A leucine on a loop of mosquito (Culicidae) Migration and invasion enhancer 1 sits at the centre of this site, where the starting nanobody surrounds it with framework and CDR side chains.

Target: MENIVKNENINVTPQTRVEIEYCNICNSKPQCLELATIIRERIPDAEVVCRSGRRGSFEVQINDTLVHSKLSSLAFPDYEQVVENVRNAKEGRPVQTVAQQPITECVVQ

Starting nanobody: EVQLVESGGGLVQPGGSLTLSCAASGFTSTIDIMAWYRQAPGKKRELVAGVFSNGDPFYMDSVKGRFTISRDNAKNSVYLQMNSLRAEDTAVYYCAALDRLNPHKAYWGQGTLVTVSS

Computed backbone of the complex, before any changes:
């Protein structure tokens, strides 16, 4: 099921916070710095913090909302999808979690 | 493309042991991480353990000390030795792999059922 984000005029703070937990032992710091650079280029007033953490992690939070989890999916995030979620958060729209289950459970008897 | 095939699931009594195996085939030379995930009925899929190409493992706290992951790069295979099994370990166990060249999409196996029941 795809979320359709309506354009609502919601007052937002001028600063959107992005925290990225990465696995230092995995040598994932370069991926974090690359994503941070892309976010800052596209959304200059976003605050982006790369922080080393758990083994196997690459966990992206936007304003404390988890939008991607490598611990859940093994994969790194799609960088363009992360940028769009940061833009949505800046503009007061709901963010799509990358960990949400895209497969609709259909019960057919 | 990479194909993953799990084996070794089954029924085991609490306190018992079981070894899961996962063989990767296809274009495997750039696989960075191989991992085991599990999904119990009604629960979200969760990481159990992973291993990097250099053999370094990592584990979730709930299985540390009971499970051991290992990797044989010559056979493109990963193994999960499960000891001291508990009913809470009952789940479908999935092998997963991350290719360094396509890191935004993991490969997944079909899963193997582990049932821990007295």
């Amino acid at each position: 099921m795809e979320n359709i984000v309506k354009n609502e005029n919601i007052n937002v703070t001028p600063q959107t916070r992005v925290e990225i937990e990465y696995c230092n032992i995995c040598n994932s710091k370069p991926q974090c710095l690359e994503l941070a650079t892309i976010i800052r280029e596209r959304i200059p007033d976003a605050e982006v913090v790369c922080r080393s953490g758990r083994r196997g992690s690459f966990e992206v939070q936007i304003n404390d909302t988890l939008v991607h989890s490598k611990l859940s999916s093994l994969a790194f995030p799609d960088y363009e999808q992360v940028v769009e979620n940061v833009r949505n958060a800046k503009e007061g729209r709901p963010v799509q979690t990358v960990a949400q289950q895209p497969i609709t459970e259909c019960v057919v008897q | 493309e990479v194909q993953l095939v799990e084996s070794g699931g089954g029924l085991v009594q609490p306190g018992g042991s079981l070894t899961l195996s996962c063989a990767a085939s296809g274009f495997t030379s750039t696989i960075d991480i191989m991992a085991w995930y599990r999904q119990a009925p009604g629960k979200k899929r969760e990481l159990v353990a992973g291993v990097f190409s250099n053999g370094d493992p990592f584990y979730m706290d709930s299985v540390k000390g009971r499970f051991t992951i290992s990797r044989d790069n010559a056979k493109n295979s990963v193994y999960l030795q499960m000891n001291s099994l508990r009913a809470e370990d009952t789940a479908v166990y999935y092998c997963a792999a991350l290719d360094r060249l396509n890191p935004h999409k993991a490969y997944w196996g079909q899963g193997t059922l582990v049932t821990v029941s007295s």

That leucine is Leu74, with numbering sequential along each chain rather than by an antibody scheme. All structures and binding effects here are computed, not measured.

## Phe52Leu

The binder's Phe52, in CDR2, rests against target Cys26. The Phe52Leu mutant should bind more avidly than the starting design, and it becomes the reference, the design on which further substitutions are made. Leucine keeps the Cys26 contact while the nanobody shifts, so a smaller hydrophobe may let it settle better.

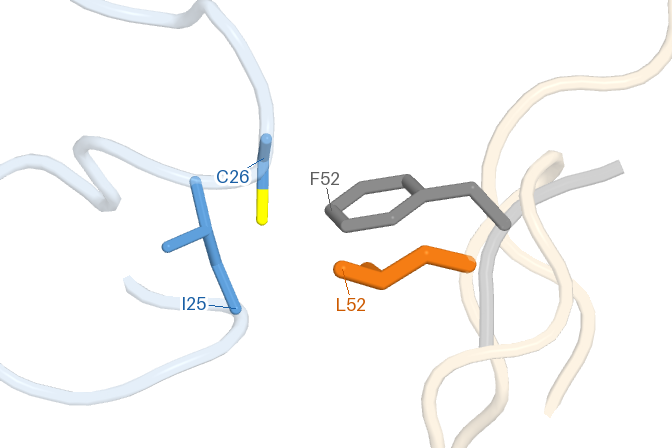
Phe52Leu beside target Ile25 and Cys26, with the old side chain gray, the new one orange and target residues blue. The close-ups each come from a single predicted structure, whose polar contacts are dashed; the text goes by what most predictions agree on, which may be fewer bonds.

## Leu98Asn

In CDR3, Leu98 lies against target Leu74, Ala75 and Phe76. Leu98Asn is predicted to be a stronger binder than the reference and is carried forward. Asparagine still touches Leu74 and adds a hydrogen bond to its backbone, suggesting that this spot suits a polar group. The pose adjusts, bringing binder Leu47 onto target Leu71 and Ile103, and binder Leu52 onto target Arg55.

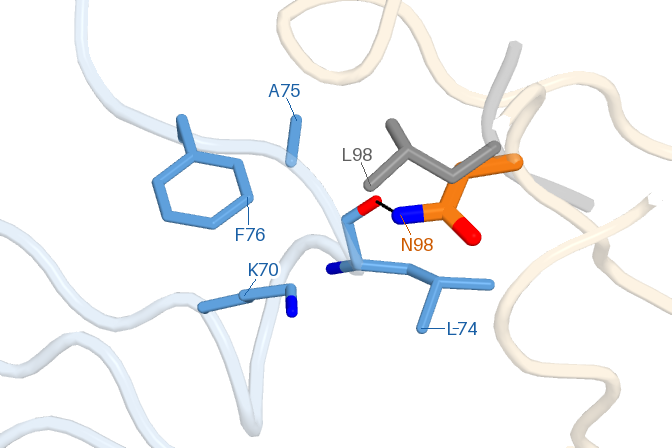
Leu98Asn with target Lys70, Leu74, Ala75 and Phe76.

## Pro57Ala

The backbone of CDR2's Pro57 hydrogen-bonds to target Arg55. Predicted binding under Pro57Ala is impaired, so proline stays. The bond survives, but binder Tyr59 and Lys64 lose target Thr104, and binder Asp61 loses target Pro102. Proline's rigidity may hold the following stretch in place.

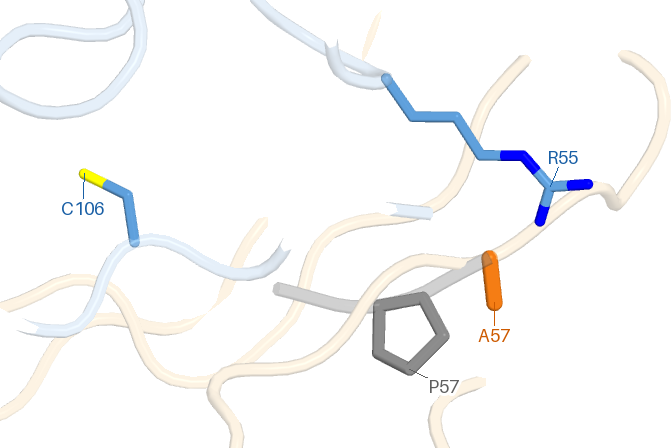
Pro57Ala with target Arg55 and Cys106.

## Asn98Trp

The binder's Asn98 touches target Leu74 and bonds to its backbone. In the model, Asn98Trp appears severely detrimental to binding and is dropped. No reliable placement of the nanobody emerges, so there are no contacts to read, though the indole may simply be too large.

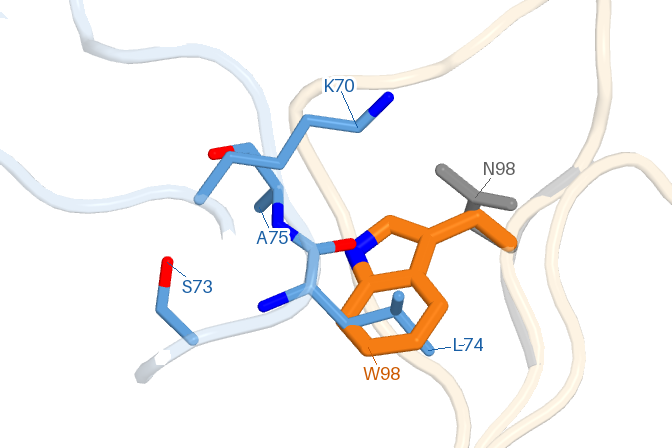
Asn98Trp laid onto the reference pose, near target Lys70, Ser73, Leu74 and Ala75.

## Leu52Phe/Pro57Ala

In CDR2, Leu52 touches target Cys26 and Arg55, and Pro57 bonds to that arginine. The Leu52Phe/Pro57Ala mutant should bind far less avidly than the reference, which stands. Ala57 keeps the backbone bond, but Phe52 touches only Cys26, and binder Leu47 leaves target Leu71 and Ile103. Since Pro57Ala alone costs less, the returning phenylalanine probably adds to the damage.

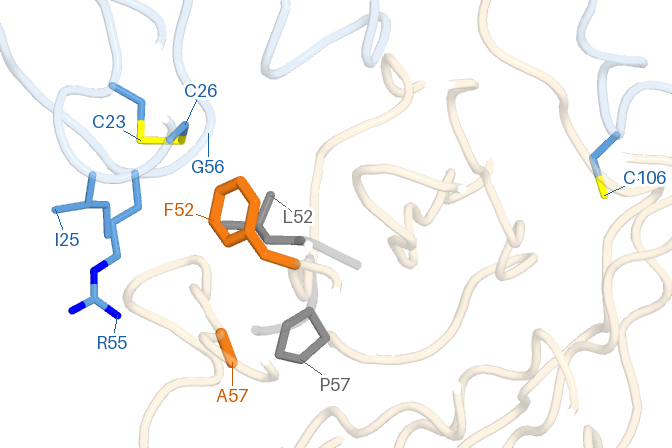
Leu52Phe/Pro57Ala with target Ile25, Cys26, Arg55 and Gly56.

## Ala106Pro

Ala106, late in CDR3, contacts target Leu74. Ala106Pro is predicted to be about as effective a binder as the reference, which is left unchanged. Proline reaches target Ala75 as well as Leu74, so the ring seems to fit without adding much here.

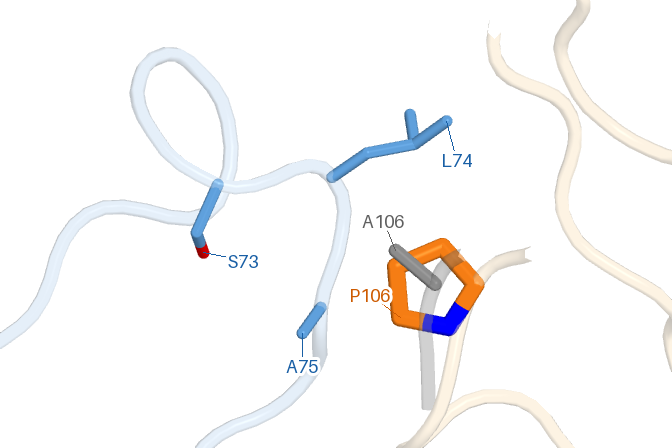
Ala106Pro with target Ser73, Leu74 and Ala75.

## His104Asn

CDR3's His104 lies against target Phe76 and Tyr79 and hydrogen-bonds to the backbone of target Pro77. Modelled binding under His104Asn is impaired, and histidine is retained. Asparagine only grazes the target from Ala75 to Asp78, and the nanobody moves, shedding contacts made by its Leu47 and Leu52. A small amide probably cannot replace a ring against this aromatic patch.

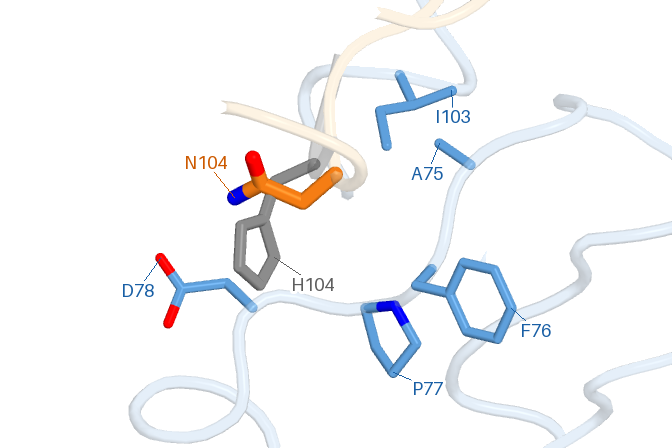
His104Asn with the reference laid onto the new pose, near target Ala75, Phe76, Pro77 and Asp78.

## Leu52Tyr/Asn98Asp

The binder's Leu52 meets target Cys26 and Arg55, while its Asn98 holds target Leu74. Leu52Tyr/Asn98Asp appears strongly detrimental to predicted binding, and neither substitution is kept. Tyr52 hydrogen-bonds to target Glu105 and the Arg55 backbone, and Asp98 forms a salt bridge with target Lys70. However, position 98 lets go of Leu74, and binder Asp56, Phe58 and Asp61 lose packing contacts. Those losses may outweigh the new polar bonds, but neither substitution can be singled out.

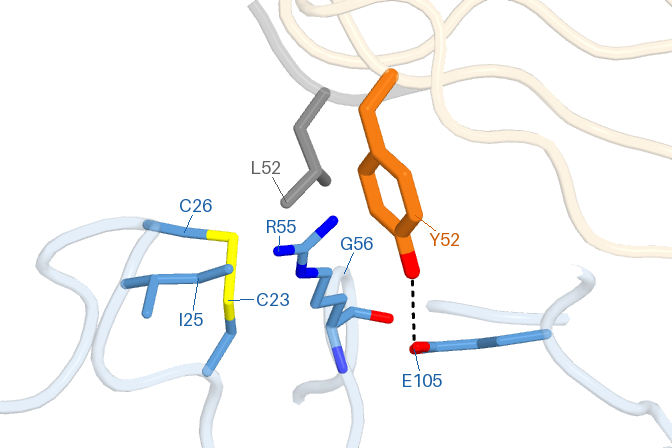
Leu52Tyr with target Ile25, Cys26, Arg55 and Glu105.

## Asn98Glu/Ala106Pro

Asn98 and Ala106 of CDR3 both touch target Leu74. The Asn98Glu/Ala106Pro mutant should bind more avidly than the reference, and it takes over that role. Glu98 forms a salt bridge with target Lys70 while staying against Leu74, and Pro106 covers Leu74 and Ala75. Among other adjustments, binder Leu52 trades target Arg55 for Ile25, and binder His104 gains a bond to the backbone of target Phe76.

Because proline alone is neutral, the gain probably comes from glutamate, perhaps with proline's help. Glutamate seems long enough to reach the lysine while its methylenes lie on the leucine.

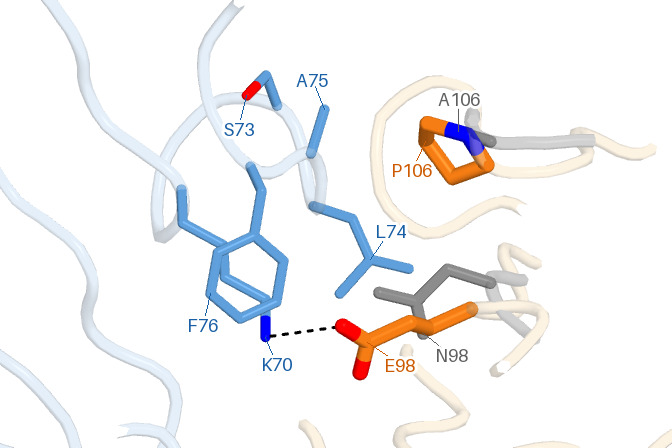
Asn98Glu/Ala106Pro with target Lys70, Leu74, Ala75 and Phe76.

## Asp56Tyr/Pro103Phe

CDR2's Asp56 makes a salt bridge with target Arg55, and CDR3's Pro103 sits on target Phe76, their backbones hydrogen-bonded. Asp56Tyr/Pro103Phe is predicted to be a much weaker binder and is discarded. The model finds no convincing pose. Losing proline may disturb the backbone pairing, but either bulky newcomer could be responsible.

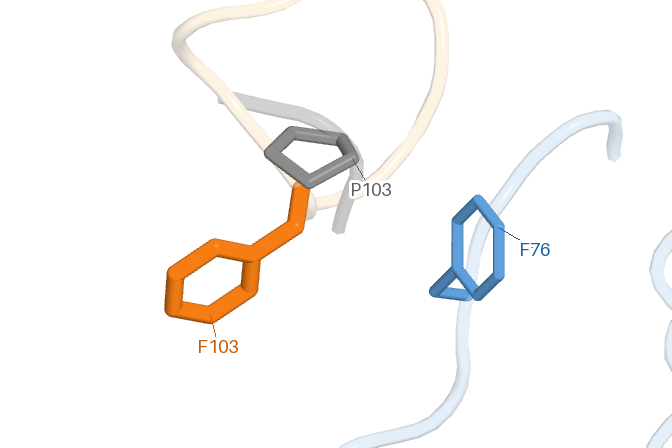
Pro103Phe laid onto the reference pose, beside target Phe76.

## Asn54Leu

Asn54 in CDR2 just brushes target Ile25. Computed binding under Asn54Leu is essentially preserved, and the reference keeps asparagine. Leucine finds no lasting contact, which suggests a position outside the working interface.

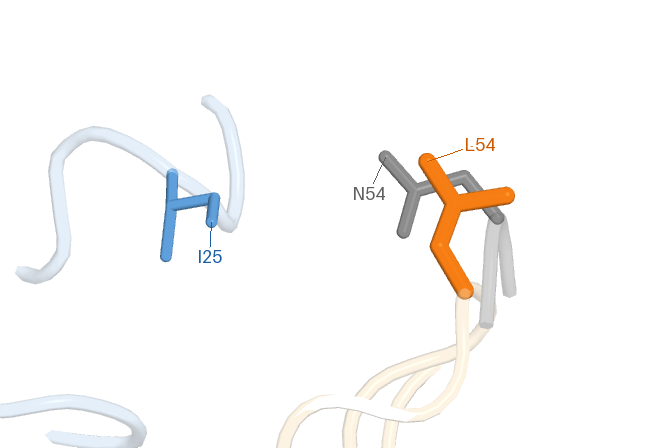
Asn54Leu near target Ile25.

## Ala96Thr/His104Leu

In CDR3, Ala96 scarcely reaches target Leu74, while His104 engages target Phe76, Pro77 and Tyr79. Ala96Thr/His104Leu appears highly detrimental to modelled binding and is set aside. No trustworthy pose results. Leucine lacks histidine's flat ring and threonine adds a branch near Leu74, but their effects cannot be separated.

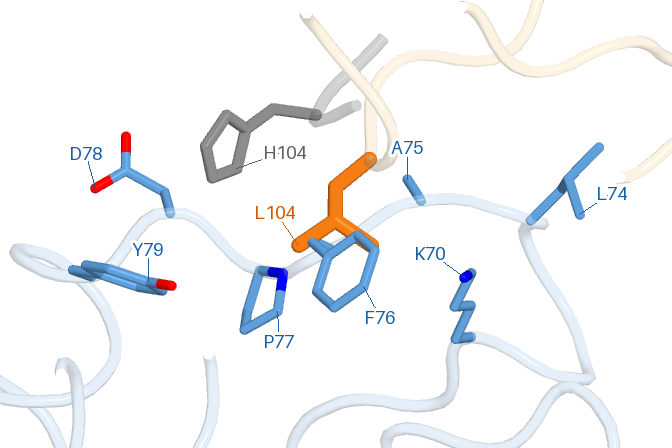
His104Leu laid onto the reference pose, near target Phe76, Pro77, Asp78 and Tyr79.

## Asp56Leu

The binder's Asp56 both leans on target Arg55 and pairs with its charge. The Asp56Leu mutant should bind much as the reference does, and it is not adopted. Leucine lies against target Ile25 and Arg55, so nonpolar contact may make up for the missing salt bridge.

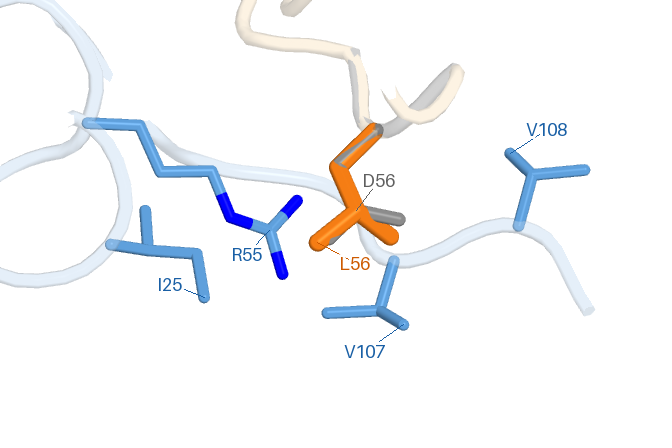
Asp56Leu with the reference laid onto the new pose, near target Ile25, Arg55, Val107 and Val108.

## Ile33Met

Ile33 in CDR1 presses on target Leu74. Ile33Met is expected to be a far weaker binder, so isoleucine stays. Methionine still touches Leu74, but the nanobody shifts. Its framework gains contacts with target Lys70 and Ser73, while CDR2 loses packing and a hydrogen bond at target Arg55, and binder His104 no longer packs against target Phe76. The compact, branched isoleucine may set a spacing that lets both loops engage.

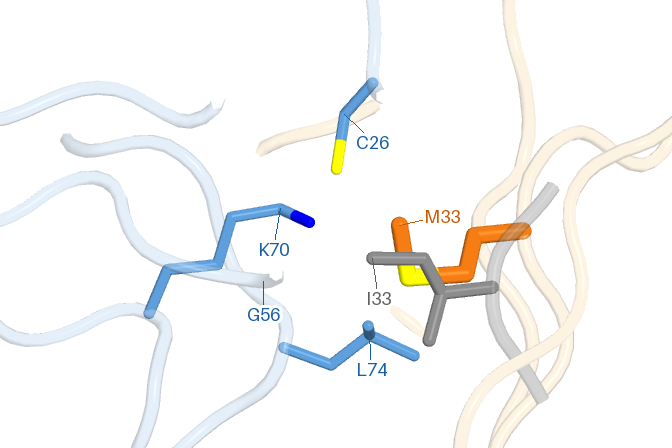
Ile33Met with target Cys26, Gly56, Lys70 and Leu74.

## His104Tyr

The binder's His104 bonds to the target backbone at Phe76 and Pro77 and touches target Phe76 and Tyr79. Predicted binding under His104Tyr is about preserved, and the reference stands. Tyrosine keeps only the packing against Phe76, while binder Leu47 and Phe58 pick up target Gln101 and Ile103, respectively. Set beside asparagine, this suggests that a ring matters more than the hydrogen bonds, although the new contacts may compensate.

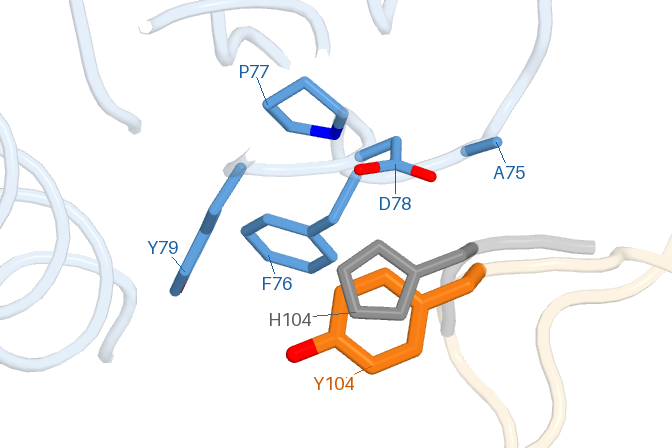
His104Tyr with target Ala75 through Tyr79.

## Ala96Val

The binder's Ala96 makes only glancing contact with target Leu74. Ala96Val appears detrimental to computed binding and is not kept. Valine does pack against Leu74, so the contacts do not explain the loss, though crowding is possible.

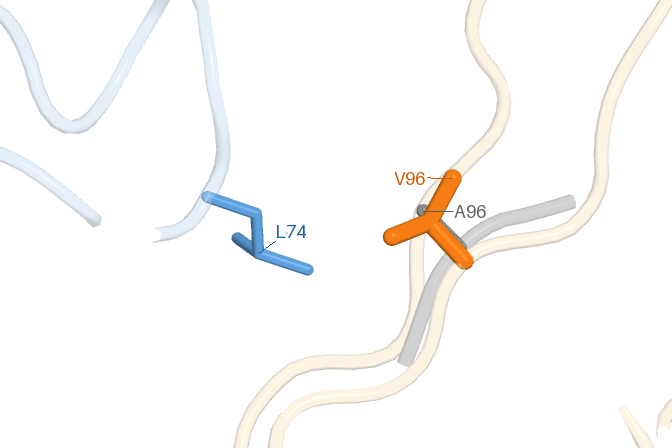
Ala96Val beside target Leu74.

## The final design and what the target wants

The best design overall is Phe52Leu/Leu98Glu/Ala106Pro, predicted to bind far better than the starting nanobody, with a confidently modelled interface.

Final nanobody: EVQLVESGGGLVQPGGSLTLSCAASGFTSTIDIMAWYRQAPGKKRELVAGVLSNGDPFYMDSVKGRFTISRDNAKNSVYLQMNSLRAEDTAVYYCAAEDRLNPHKPYWGQGTLVTVSS

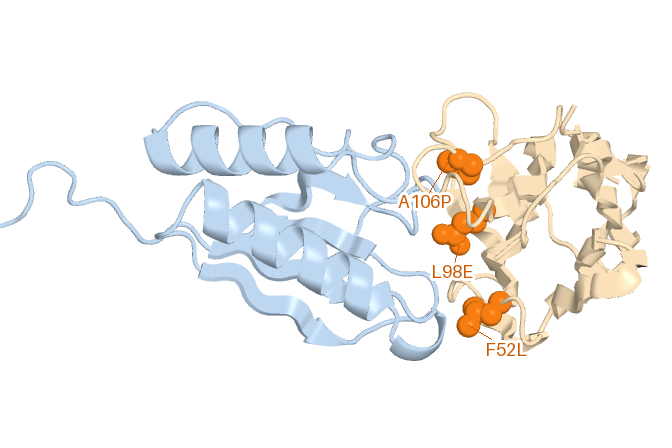
The final complex, with the target pale blue, the binder pale orange and the substituted Leu52, Glu98 and Pro106 as orange spheres.

The predictions favor a close but uncrowded fit around target Leu74. On the binder, that means isoleucine at 33, a small alanine at 96, proline or alanine at 106, and the unvaried Tyr37 bonding to the target backbone. At 98 they favor glutamate, tested alongside Pro106, which reaches target Lys70 without leaving Leu74.

On one flank, they favor binder Pro103 paired with target Phe76, and a histidine or tyrosine ring at 104. On the other, they favor binder Leu52 against target Ile25 and Cys26, with binder Pro57 beside target Arg55. Binder positions 54 and 56 both tolerate leucine.

They argue against aromatics at binder position 52, tryptophan at 98, methionine at 33, branching at 96 and loss of the ring at 57 or 104. A new local contact seems worth little here if it unseats the rest of the interface.